# Reading a predicted interface on phosphatidylserine decarboxylase

The target is phosphatidylserine decarboxylase from Sordariomycetes, possibly a single domain of it; the enzyme family converts phosphatidylserine to phosphatidylethanolamine. Structures and binding outcomes alike are a prediction model's reasonable guesses, not laboratory measurements.

Target sequence: MREFEPTDITRYPTFEDFFTRAHKAGSRPICDADDPSRAVVVADSRVVVFNSVNEAKALWIKGKNFSLANLVMNNDVSDDFKHAAIASFRLSPQDYHRYHSPVQGEVKTYQSLPGDYYQVDPVALQSKVDILTRNRRDYVVIETREFGKVLFAAIGATDVGSVHIYNKYRSAGTKINKGDELGVFQFGGSSIIVAFQYRRIKFDDDLLRLSEQKIQTSVEVGMSLGCATQDLQDRSSPF

The site is mixed in character. Target residues Gln216 to Val219 offer a strand edge, with Leu210 and Ile215 as greasy neighbours. Around them lie basic residues (Arg46, Arg90, Lys62, Lys214), an acidic pair (Asp204, Asp206) and a patch containing Trp60, Pro122 and Val123.

The binder is a 78-residue minibinder.

Starting binder sequence: MYLEKDGLIVELTVVERPNSDEIPEFILFVDDGKGKEKEYKFTMKEVILDDILDYIKDVLKEEFGEDVEDLDEDDFYN

In silico complex, binder last:
């Protein structure tokens, strides 16, 4: 409780009050706060990172049909993130459940998808149901100079009302600063998927090496996640 | 690594990020869903997934009476 405000547990009269508690100012410093090329961890969580969706499928989802297309249900968005680099953050009920922007930029798109919202297609019919793409989820696409487009998807534990990206981030054109509090989960265990366009980020080596062995790392909001790559910052390259 | 099956919870997490050459510190958490739970701290110079899986199987069998000889990396998710 020392890192939260209020620190007195009696000031949290309901489970929801404790579940949505806020950090004290300064308890989660933002790594390289003035360097827009430094991406940061978005939530107090366990994280795994992968250089591409194909590596993610091979390493932590047993050949299952995870896809960004099913997560976002929007062809224009999924086309922008072909071969994306992925960071997956898993939150437990005991964790701080407010989530923060990994980057600075501007909202390009917001979408809210109810829990059973998905297209019936051959991928969905052939797979075990992927809980990350069937649960209620909100996402924003953030336009950035340093990383190109960044997808931020907050995925609730159930198909009912557990995600809440704040109203001000639902409008295209809204400015985002790195570390800005974007929203809060209101119930249960939850996940966040952050996707970066192909070759636009280099994840920190320790996270990559551990993730390659399916080992998650405990992290806190504002810790380093990775850095924008210089040789691809202004190019469009599918490979 | 995280497994939840039939009330059994097994979670392995690196809790201190290694600075370059530091040896990572792990916590293995086990909850049998029957009122017994325990954390096991360890380090490992060379991270070898098969050795970690063997350690997990030994803890489950010796400390919790859970025989999970067919447990492999594909039973865990993130």
């Amino acid at each position: 409780m020392r890192e939260f405000e209020p620190t007195d547990i009696t000031r949290y009269p309901t489970f929801e009050d404790f579940f949505t508690r806020a950090h004290k100012a300064g308890s989660r410093p933002i790594c390289d706060a003035d360097d827009p090329s430094r991406a940061v961890v978005v939530a107090d969580s366990r994280v795994v990172v992968f250089n591409s969706v194909n590596e993610a499928k091979a390493l932590w989802i047993k050949g299952k049909n995870f896809s960004l297309a099913n997560l976002v249900m929007n062809n224009d968005v999924s086309d922008d993130f072909k071969h994306a680099a992925i960071a997956s953050f898993r939150l437990s009920p005991q964790d701080y459940h407010r989530y923060h922007s990994p980057v600075q930029g501007e909202v390009k798109t917001y979408q809210s998808l109810p829990g059973d919202y998905y297209q019936v297609d051959p991928v969905a019919l052939q797979s075990k149901v992927d809980i990350l793409t069937r649960n209620r989820r909100d996402y924003v696409v953030i336009e950035t100079r340093e990383f190109g487009k960044v997808l931020f998807a907050a995925i609730g534990a159930t198909d009912v009302g557990s995600v809440h990206i704040y109203n001000k981030y639902r409008s295209a054109g809204t400015k985002i600063n790195k570390g800005d509090e974007l929203g809060v989960f209101q119930f249960g265990g939850s996940s966040i998927i952050v996707a970066f366009q192909y070759r636009r980020i280099k994840f920190d080596d320790d996270l990559l090496r551990l993730s390659e062995q399916k080992i998650q790392t405990s992290v806190e909001v504002g810790m380093s996640l990775g850095c924008a790559t210089q040789d691809l910052q202004d190019r469009s390259s599918p490979f | 690594m995280y497994l939840e099956k039939d009330g059994l919870i097994v979670e392995l997490t690196v809790v201190e990020r290694p600075n370059s050459d530091e040896i990572p510190e792990f916590i293995l958490f086990v909850d049998d869903g029957k009122g017994k739970e325990k954390e096991y701290k360890f380090t490992m110079k060379e991270v070898i997934l098969d050795d970690i899986l063997d350690y997990i199987k030994d803890v489950l069998k010796e400390e919790f009476g859970e025989d999970v000889e067919d447990l492999d990396e594909d039973d865990f998710y993130n």

In the starting model, binder strand 2 paired with the target's strand edge through backbone hydrogen bonds from Val14 to Gln216 and Ser218. Binder Glu11 formed salt bridges with Arg46 and Arg90, and binder Arg17 did so with Asp204 and Asp206.

## Strand 2 and the loop near Lys214

The first step combined p.Val14Ala with p.Glu73Tyr. Edited this way, the binder was predicted to bind the target more strongly, and it became the current lead. Val14, in strand 2, had packed on target Leu210 and Thr217; Ala14 kept Leu210 and the backbone pairing. Glu73, in a loop near the C-terminus, had made only marginal contact with Lys214, whereas Tyr73 packed on it and added a hydrogen bond from its backbone. The larger Tyr side chain probably covered Lys214 better, but the pose also shifted and the two mutations were not separated.

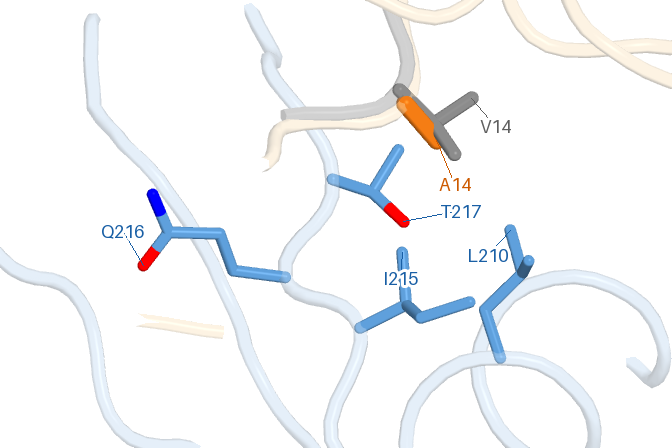
Close-up of p.Val14Ala, with the old side chain in gray, the new one in orange and target residues Leu210, Ile215, Gln216 and Thr217 in blue. Only one of the repeated predictions is pictured each time, with dashes for its possible hydrogen bonds; only those that persist from model to model count as bonds in the text.

The next step paired p.Val15Ala with p.Phe26Leu. As a result, predicted affinity held, and the current lead stayed in place. Position 15, in strand 2, touched target Ser218 only lightly before and after. In strand 3, Leu26 still packed on Ile215, as Phe26 had. One nonpolar side chain replacing another probably preserved that contact.

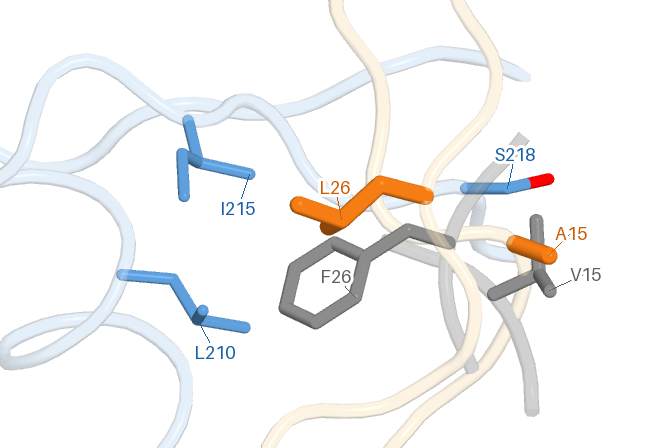
Close-up of p.Phe26Leu and p.Val15Ala, with target residues Leu210, Ile215 and Ser218.

Position 15 was then tested alone, as p.Val15His. In this variant, predicted recognition of the target was intact, with no clear gain, so the lead was unchanged. His15 had the same slight contact with Ser218 as Val15. A side chain that meets so little of the target probably has little influence on binding, whatever its polarity.

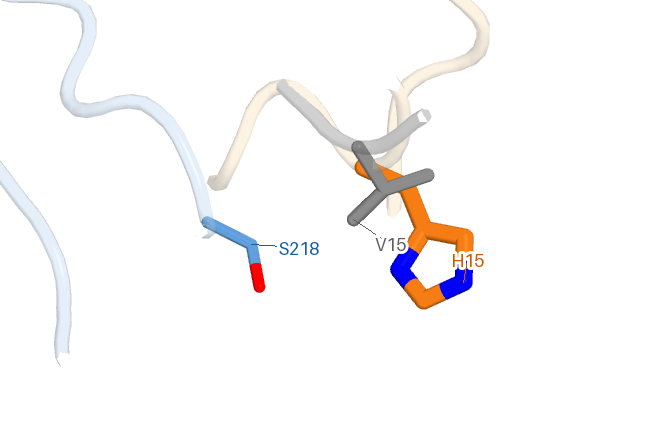
Close-up of p.Val15His, with target residue Ser218.

## The first strand and the loop after strand 2

Three mutations came together next: p.Glu4Lys, p.Glu16Phe and p.Arg17Lys. The edited binder was predicted to bind the target much more strongly, and all three were carried forward in a new lead. In strand 1, Lys4 packed on target Val123 as Glu4 had. In the loop after strand 2, Glu16 had no lasting contact, while Phe16 packed on Asp206, Leu210 and Thr217. Arg17 gave up its salt bridges with Asp204 and Asp206, and Lys17 packed on Met223 instead. Neighbouring Pro18 gained contacts with Leu207, Val219 and Met223. The likeliest contribution is Phe16's nonpolar surface against Leu210, though no single mutation can be given the credit.

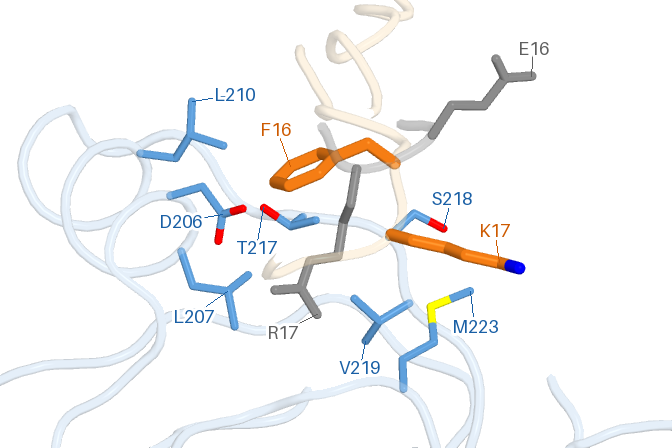
Close-up of p.Arg17Lys and p.Glu16Phe, with target residues Asp206, Leu207, Leu210, Thr217, Ser218, Val219 and Met223.

The following step joined p.Met1Ala to p.Phe16Met. Predicted affinity decreased sharply, and the lead was kept. Met16 held the same three target residues as Phe16. At the start of strand 1, Ala1 kept its backbone hydrogen bonds with Lys214 but lost the packing on Lys214 and Ile215, presumably because its side chain is so short. Pro18 and Asn19 also lost contacts, so the cause remains uncertain.

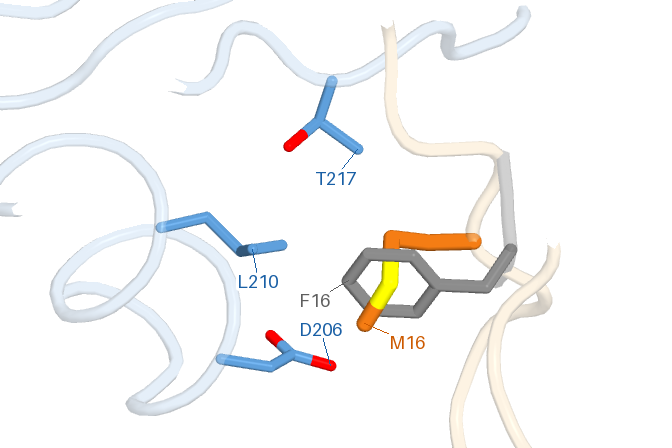
Close-up of p.Phe16Met, with target residues Asp206, Leu210 and Thr217.

## Strand 2 and the C-terminal loop

Next came p.Leu12Val, p.Lys41Arg and p.Asp51Asn. In this variant, predicted recognition of the target was poorer, and the lead stayed as it was. Leu12, in strand 2, had packed on target Ile215; Val12 made only slight contact there. Positions 41 and 51, in strand 4 and helix 1, had no lasting target contact in either version. The smaller Val probably filled the space beside Ile215 less well.

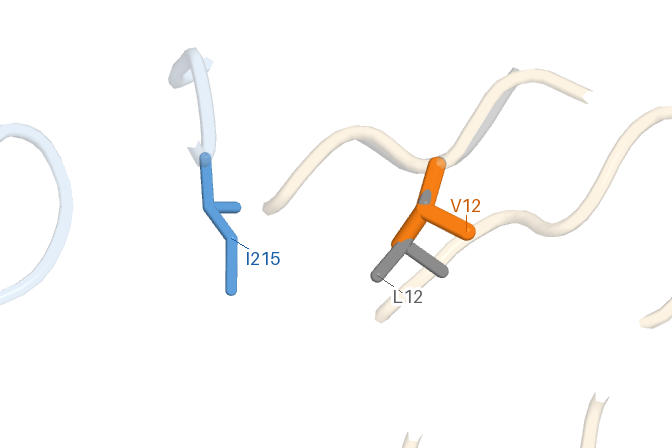
Close-up of p.Leu12Val, with target residue Ile215.

The step after that combined p.Asn19Thr with p.Tyr77Phe. The binder was predicted to bind the target far less strongly, leaving the lead unchanged. Asn19, in the loop after strand 2, had packed on Asp204 and hydrogen-bonded to Asp206 through its backbone; Thr19 kept neither contact. Phe77, near the C-terminus, still packed on Gln126. Pro18 lost its three target neighbours too. Disturbance around position 19 is the more likely cause, but the loss of Tyr77's hydroxyl cannot be excluded.

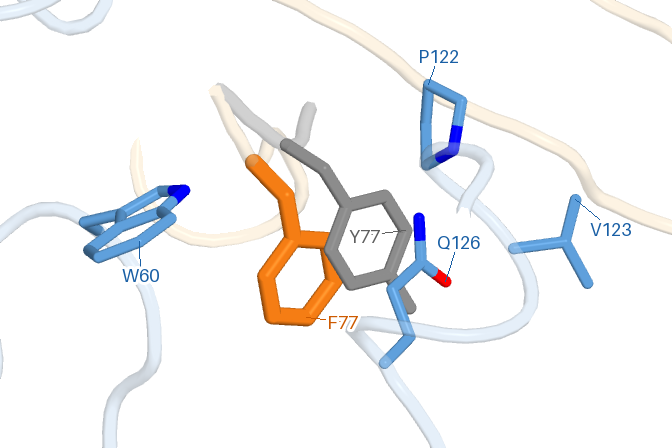
Close-up of p.Tyr77Phe, with target residues Trp60, Pro122, Val123 and Gln126.

## Loops facing Leu210 and Gln213

Two conservative mutations followed, p.Val47Ile and p.Ile52Val. Predicted affinity held, and neither was adopted. Val47, in a loop, had packed on target Gln213; the larger Ile47 also reached Leu210 and Ile215. In helix 1, Val52 lost only a slight contact with Ile215. These small exchanges of nonpolar bulk may have offset each other.

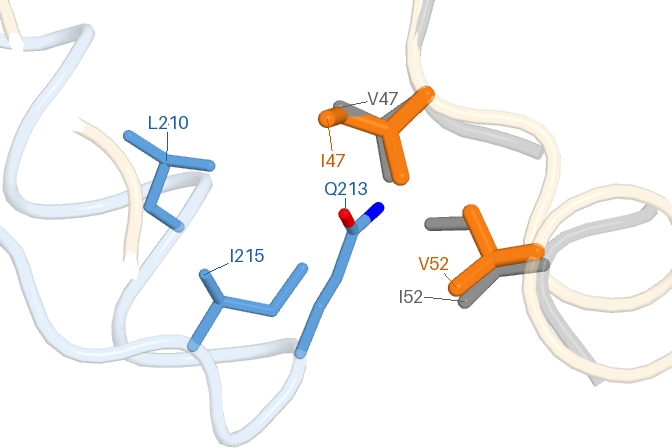
Close-up of p.Val47Ile and p.Ile52Val, with target residues Leu210, Gln213 and Ile215.

The next combination was p.Phe16Asn, p.Val47Ile and p.Tyr73Phe. In this variant, predicted recognition of the target was much poorer, and the lead remained. Asn16 lost Asp206 and Leu210, though it packed on Thr217, Val219 and Met223 and formed backbone hydrogen bonds with Ser218. Phe73 lost the Tyr side chain's hydrogen bond to the backbone of Gln213, but stayed packed on Gln213 and Lys214. Polar Asn is probably a weaker partner for Leu210 than Phe, although the three effects were not separated.

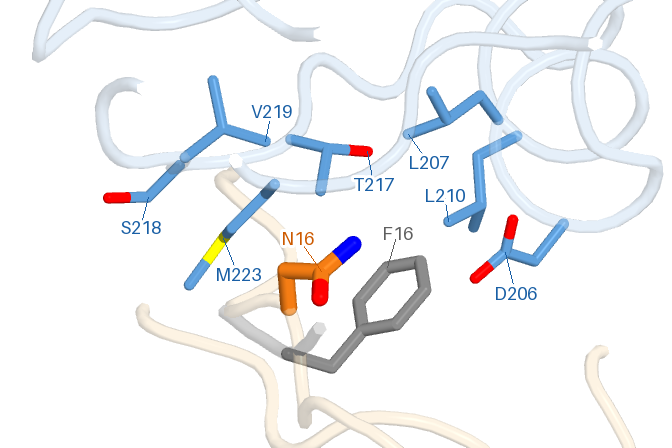
Close-up of p.Phe16Asn, with target residues Asp206, Leu207, Leu210, Thr217, Ser218, Val219 and Met223.

Then p.Phe16Met was combined with p.Tyr73Leu. The binder was predicted to bind the target about as strongly as the lead, which was retained. Met16 kept all of Phe16's contacts and added Leu207. Leu73 lost Gln213 but still packed on Lys214, with a hydrogen bond from its backbone. Met is also large and nonpolar, which probably explains why it could stand in for Phe here.

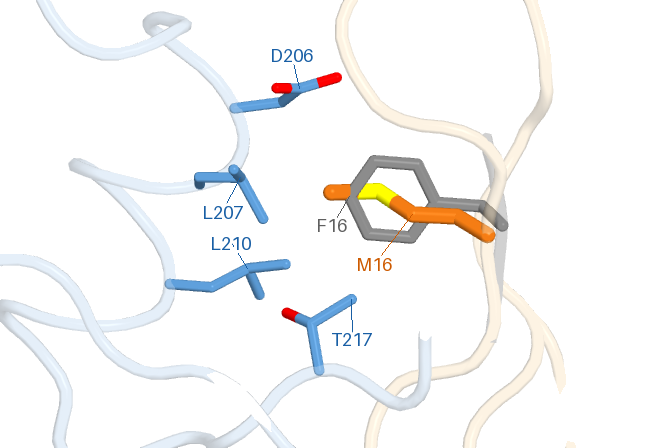
Close-up of p.Phe16Met, with target residues Asp206, Leu207, Leu210 and Thr217.

## From the first strand to the C-terminus

The following step brought together p.Tyr2Leu, p.Ala14Arg and p.Asn78Arg. Predicted affinity decreased greatly, and the lead was unchanged. In strand 1, Tyr2 had packed on target Pro122 and Val123; Leu2 had no lasting contact. Arg14 kept the backbone pairing and packed on Leu210. At the C-terminus, Arg78 reached Phe50 and Leu59 while staying near Lys214, whose like charge was probably unfavourable. The pose shifted, so the damage cannot be assigned to one mutation.

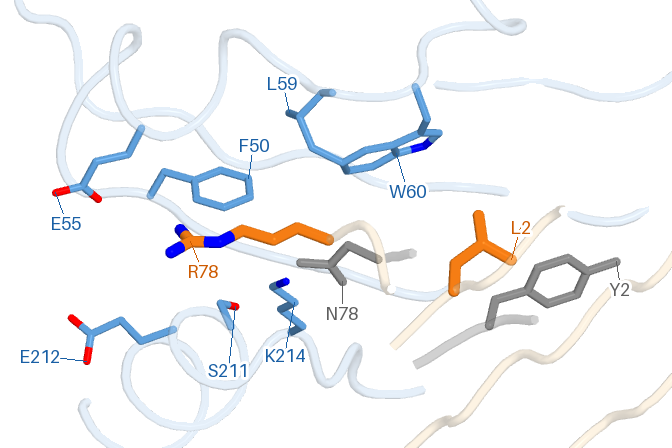
Close-up of p.Asn78Arg and p.Tyr2Leu, with target residues Phe50, Glu55, Leu59, Trp60, Ser211, Glu212 and Lys214.

p.Val15His was then tried again, this time on the newer lead. Predicted recognition of the target was intact, and the mutation was not carried forward. His15 now packed on Ser218, where Val15 had made only slight contact. The added contact brought no clear predicted benefit, and the model does not show why.

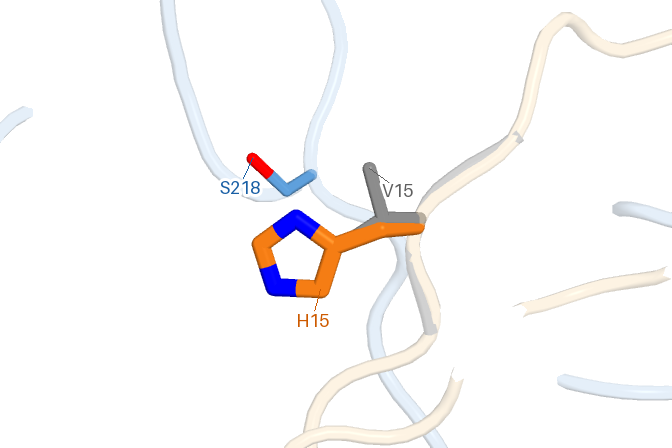
Close-up of p.Val15His on the newer lead, with target residue Ser218.

Another trio followed: p.Thr13Ser, p.Ala14Arg and p.Phe16Pro. This version was predicted to bind the target far less strongly, so the lead stood. The binder settled in a different pose. There Arg14 formed salt bridges with Asp204 and Asp206, but Ser13 lacked Thr13's hydrogen bond to Gln216, and Pro16 packed only on Met223. The new charge pairs evidently did not compensate in the prediction; with the whole pose changed, the contacts cannot say which mutation mattered most.

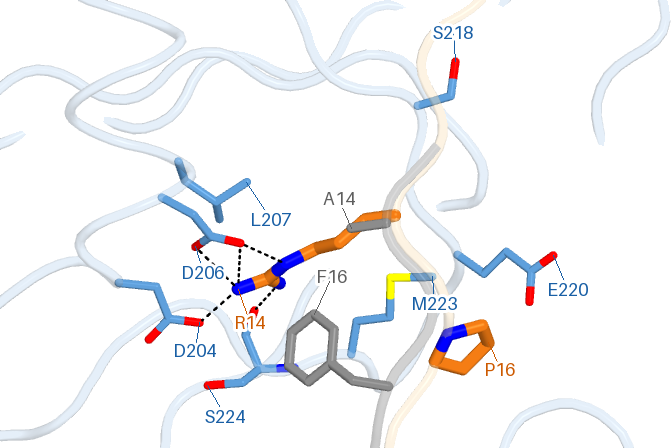
Close-up of p.Ala14Arg and p.Phe16Pro, the old binder laid onto the new pose, with target residues Asp204, Asp206, Leu207, Ser218, Glu220, Met223 and Ser224.

## The C-terminal end near Trp60 and Lys214

p.Asn78Ala was tested by itself. Predicted affinity increased, and the variant became the current lead. Asn78's side chain had hydrogen-bonded to the backbone of Ser211 and packed on Lys214. Ala78 gave up that hydrogen bond, kept Lys214 and packed on Trp60. A small nonpolar side chain probably suits the aromatic Trp60 better than a polar one.

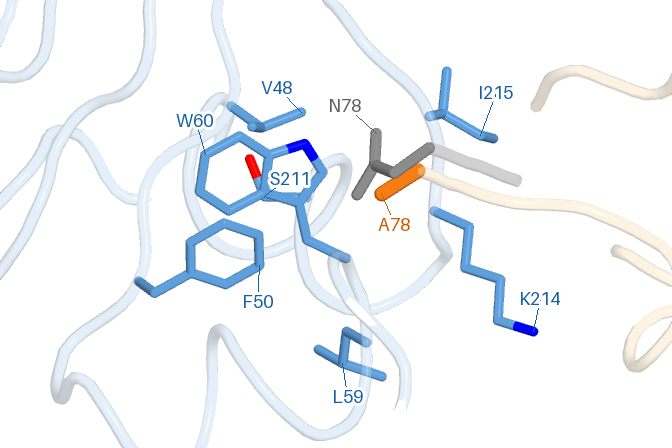
Close-up of p.Asn78Ala, with target residues Val48, Phe50, Leu59, Trp60, Ser211, Lys214 and Ile215.

p.Val15Ala then returned, alongside p.Asp74Arg. The binder was predicted to bind the target just as strongly, with no clear advantage, and the lead was kept. Ala15 still touched Ser218 lightly. Arg74, in the C-terminal loop, lost the backbone hydrogen bond that Asp74 had made to Lys62 and made slight contact with Lys214. Arg and Lys carry like charges, so little attraction would be expected there.

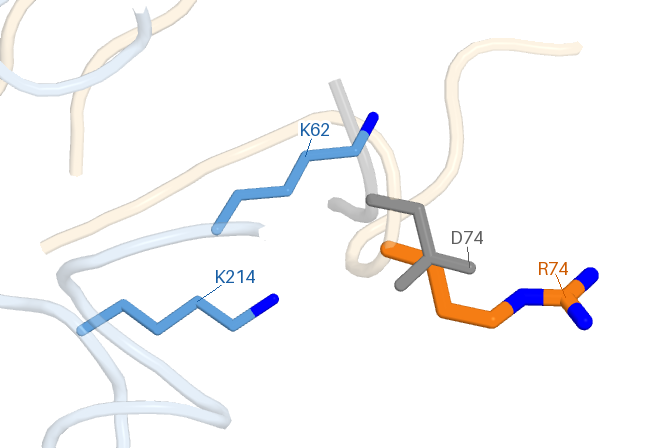
Close-up of p.Asp74Arg, with target residues Lys62 and Lys214.

The best design overall was therefore the p.Asn78Ala lead, which also carries p.Val14Ala, p.Glu73Tyr, p.Glu4Lys, p.Glu16Phe and p.Arg17Lys. It was predicted to bind far more strongly than the starting binder.

Final binder sequence: MYLKKDGLIVELTAVFKPNSDEIPEFILFVDDGKGKEKEYKFTMKEVILDDILDYIKDVLKEEFGEDVEDLDYDDFYA

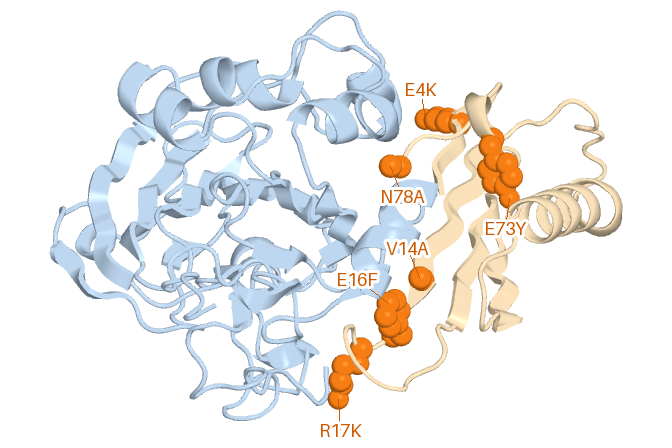
The whole final complex, with the target in pale blue, the binder in pale orange and the side chains that differ from the start as orange spheres.

## What this target wants from a binder

The predictions favor a strand laid along target residues Gln216 to Ser218, with a small residue at binder position 14. Both designs with Arg14 fared far worse, though always alongside other mutations. Position 12 favors Leu, which fills the space beside Ile215 better than Val.

Position 16 favors a large nonpolar side chain facing Leu210. Phe was in the best design and Met could match it, while Asn and Pro appeared only in much weaker combinations. Because Met16 was tolerated in one pairing, p.Met1Ala is the likelier culprit in the other, so Met1 is worth keeping. Asn19 and Tyr2 also merit caution, although neither was changed alone.

At position 78, Ala beside Trp60 has the clearest support, having been tested by itself. Position 73 accepted Tyr or Leu near Lys214. Position 15 tolerated Ala and His, making it a reasonable place to change for other reasons. Glu11, which keeps a salt bridge with Arg90, was never mutated, so its importance is untested.

What to avoid, on these predictions, is trading nonpolar contact near Leu210 and Ile215 for polar or shorter side chains, or counting on new salt bridges to make up for a disrupted strand pairing.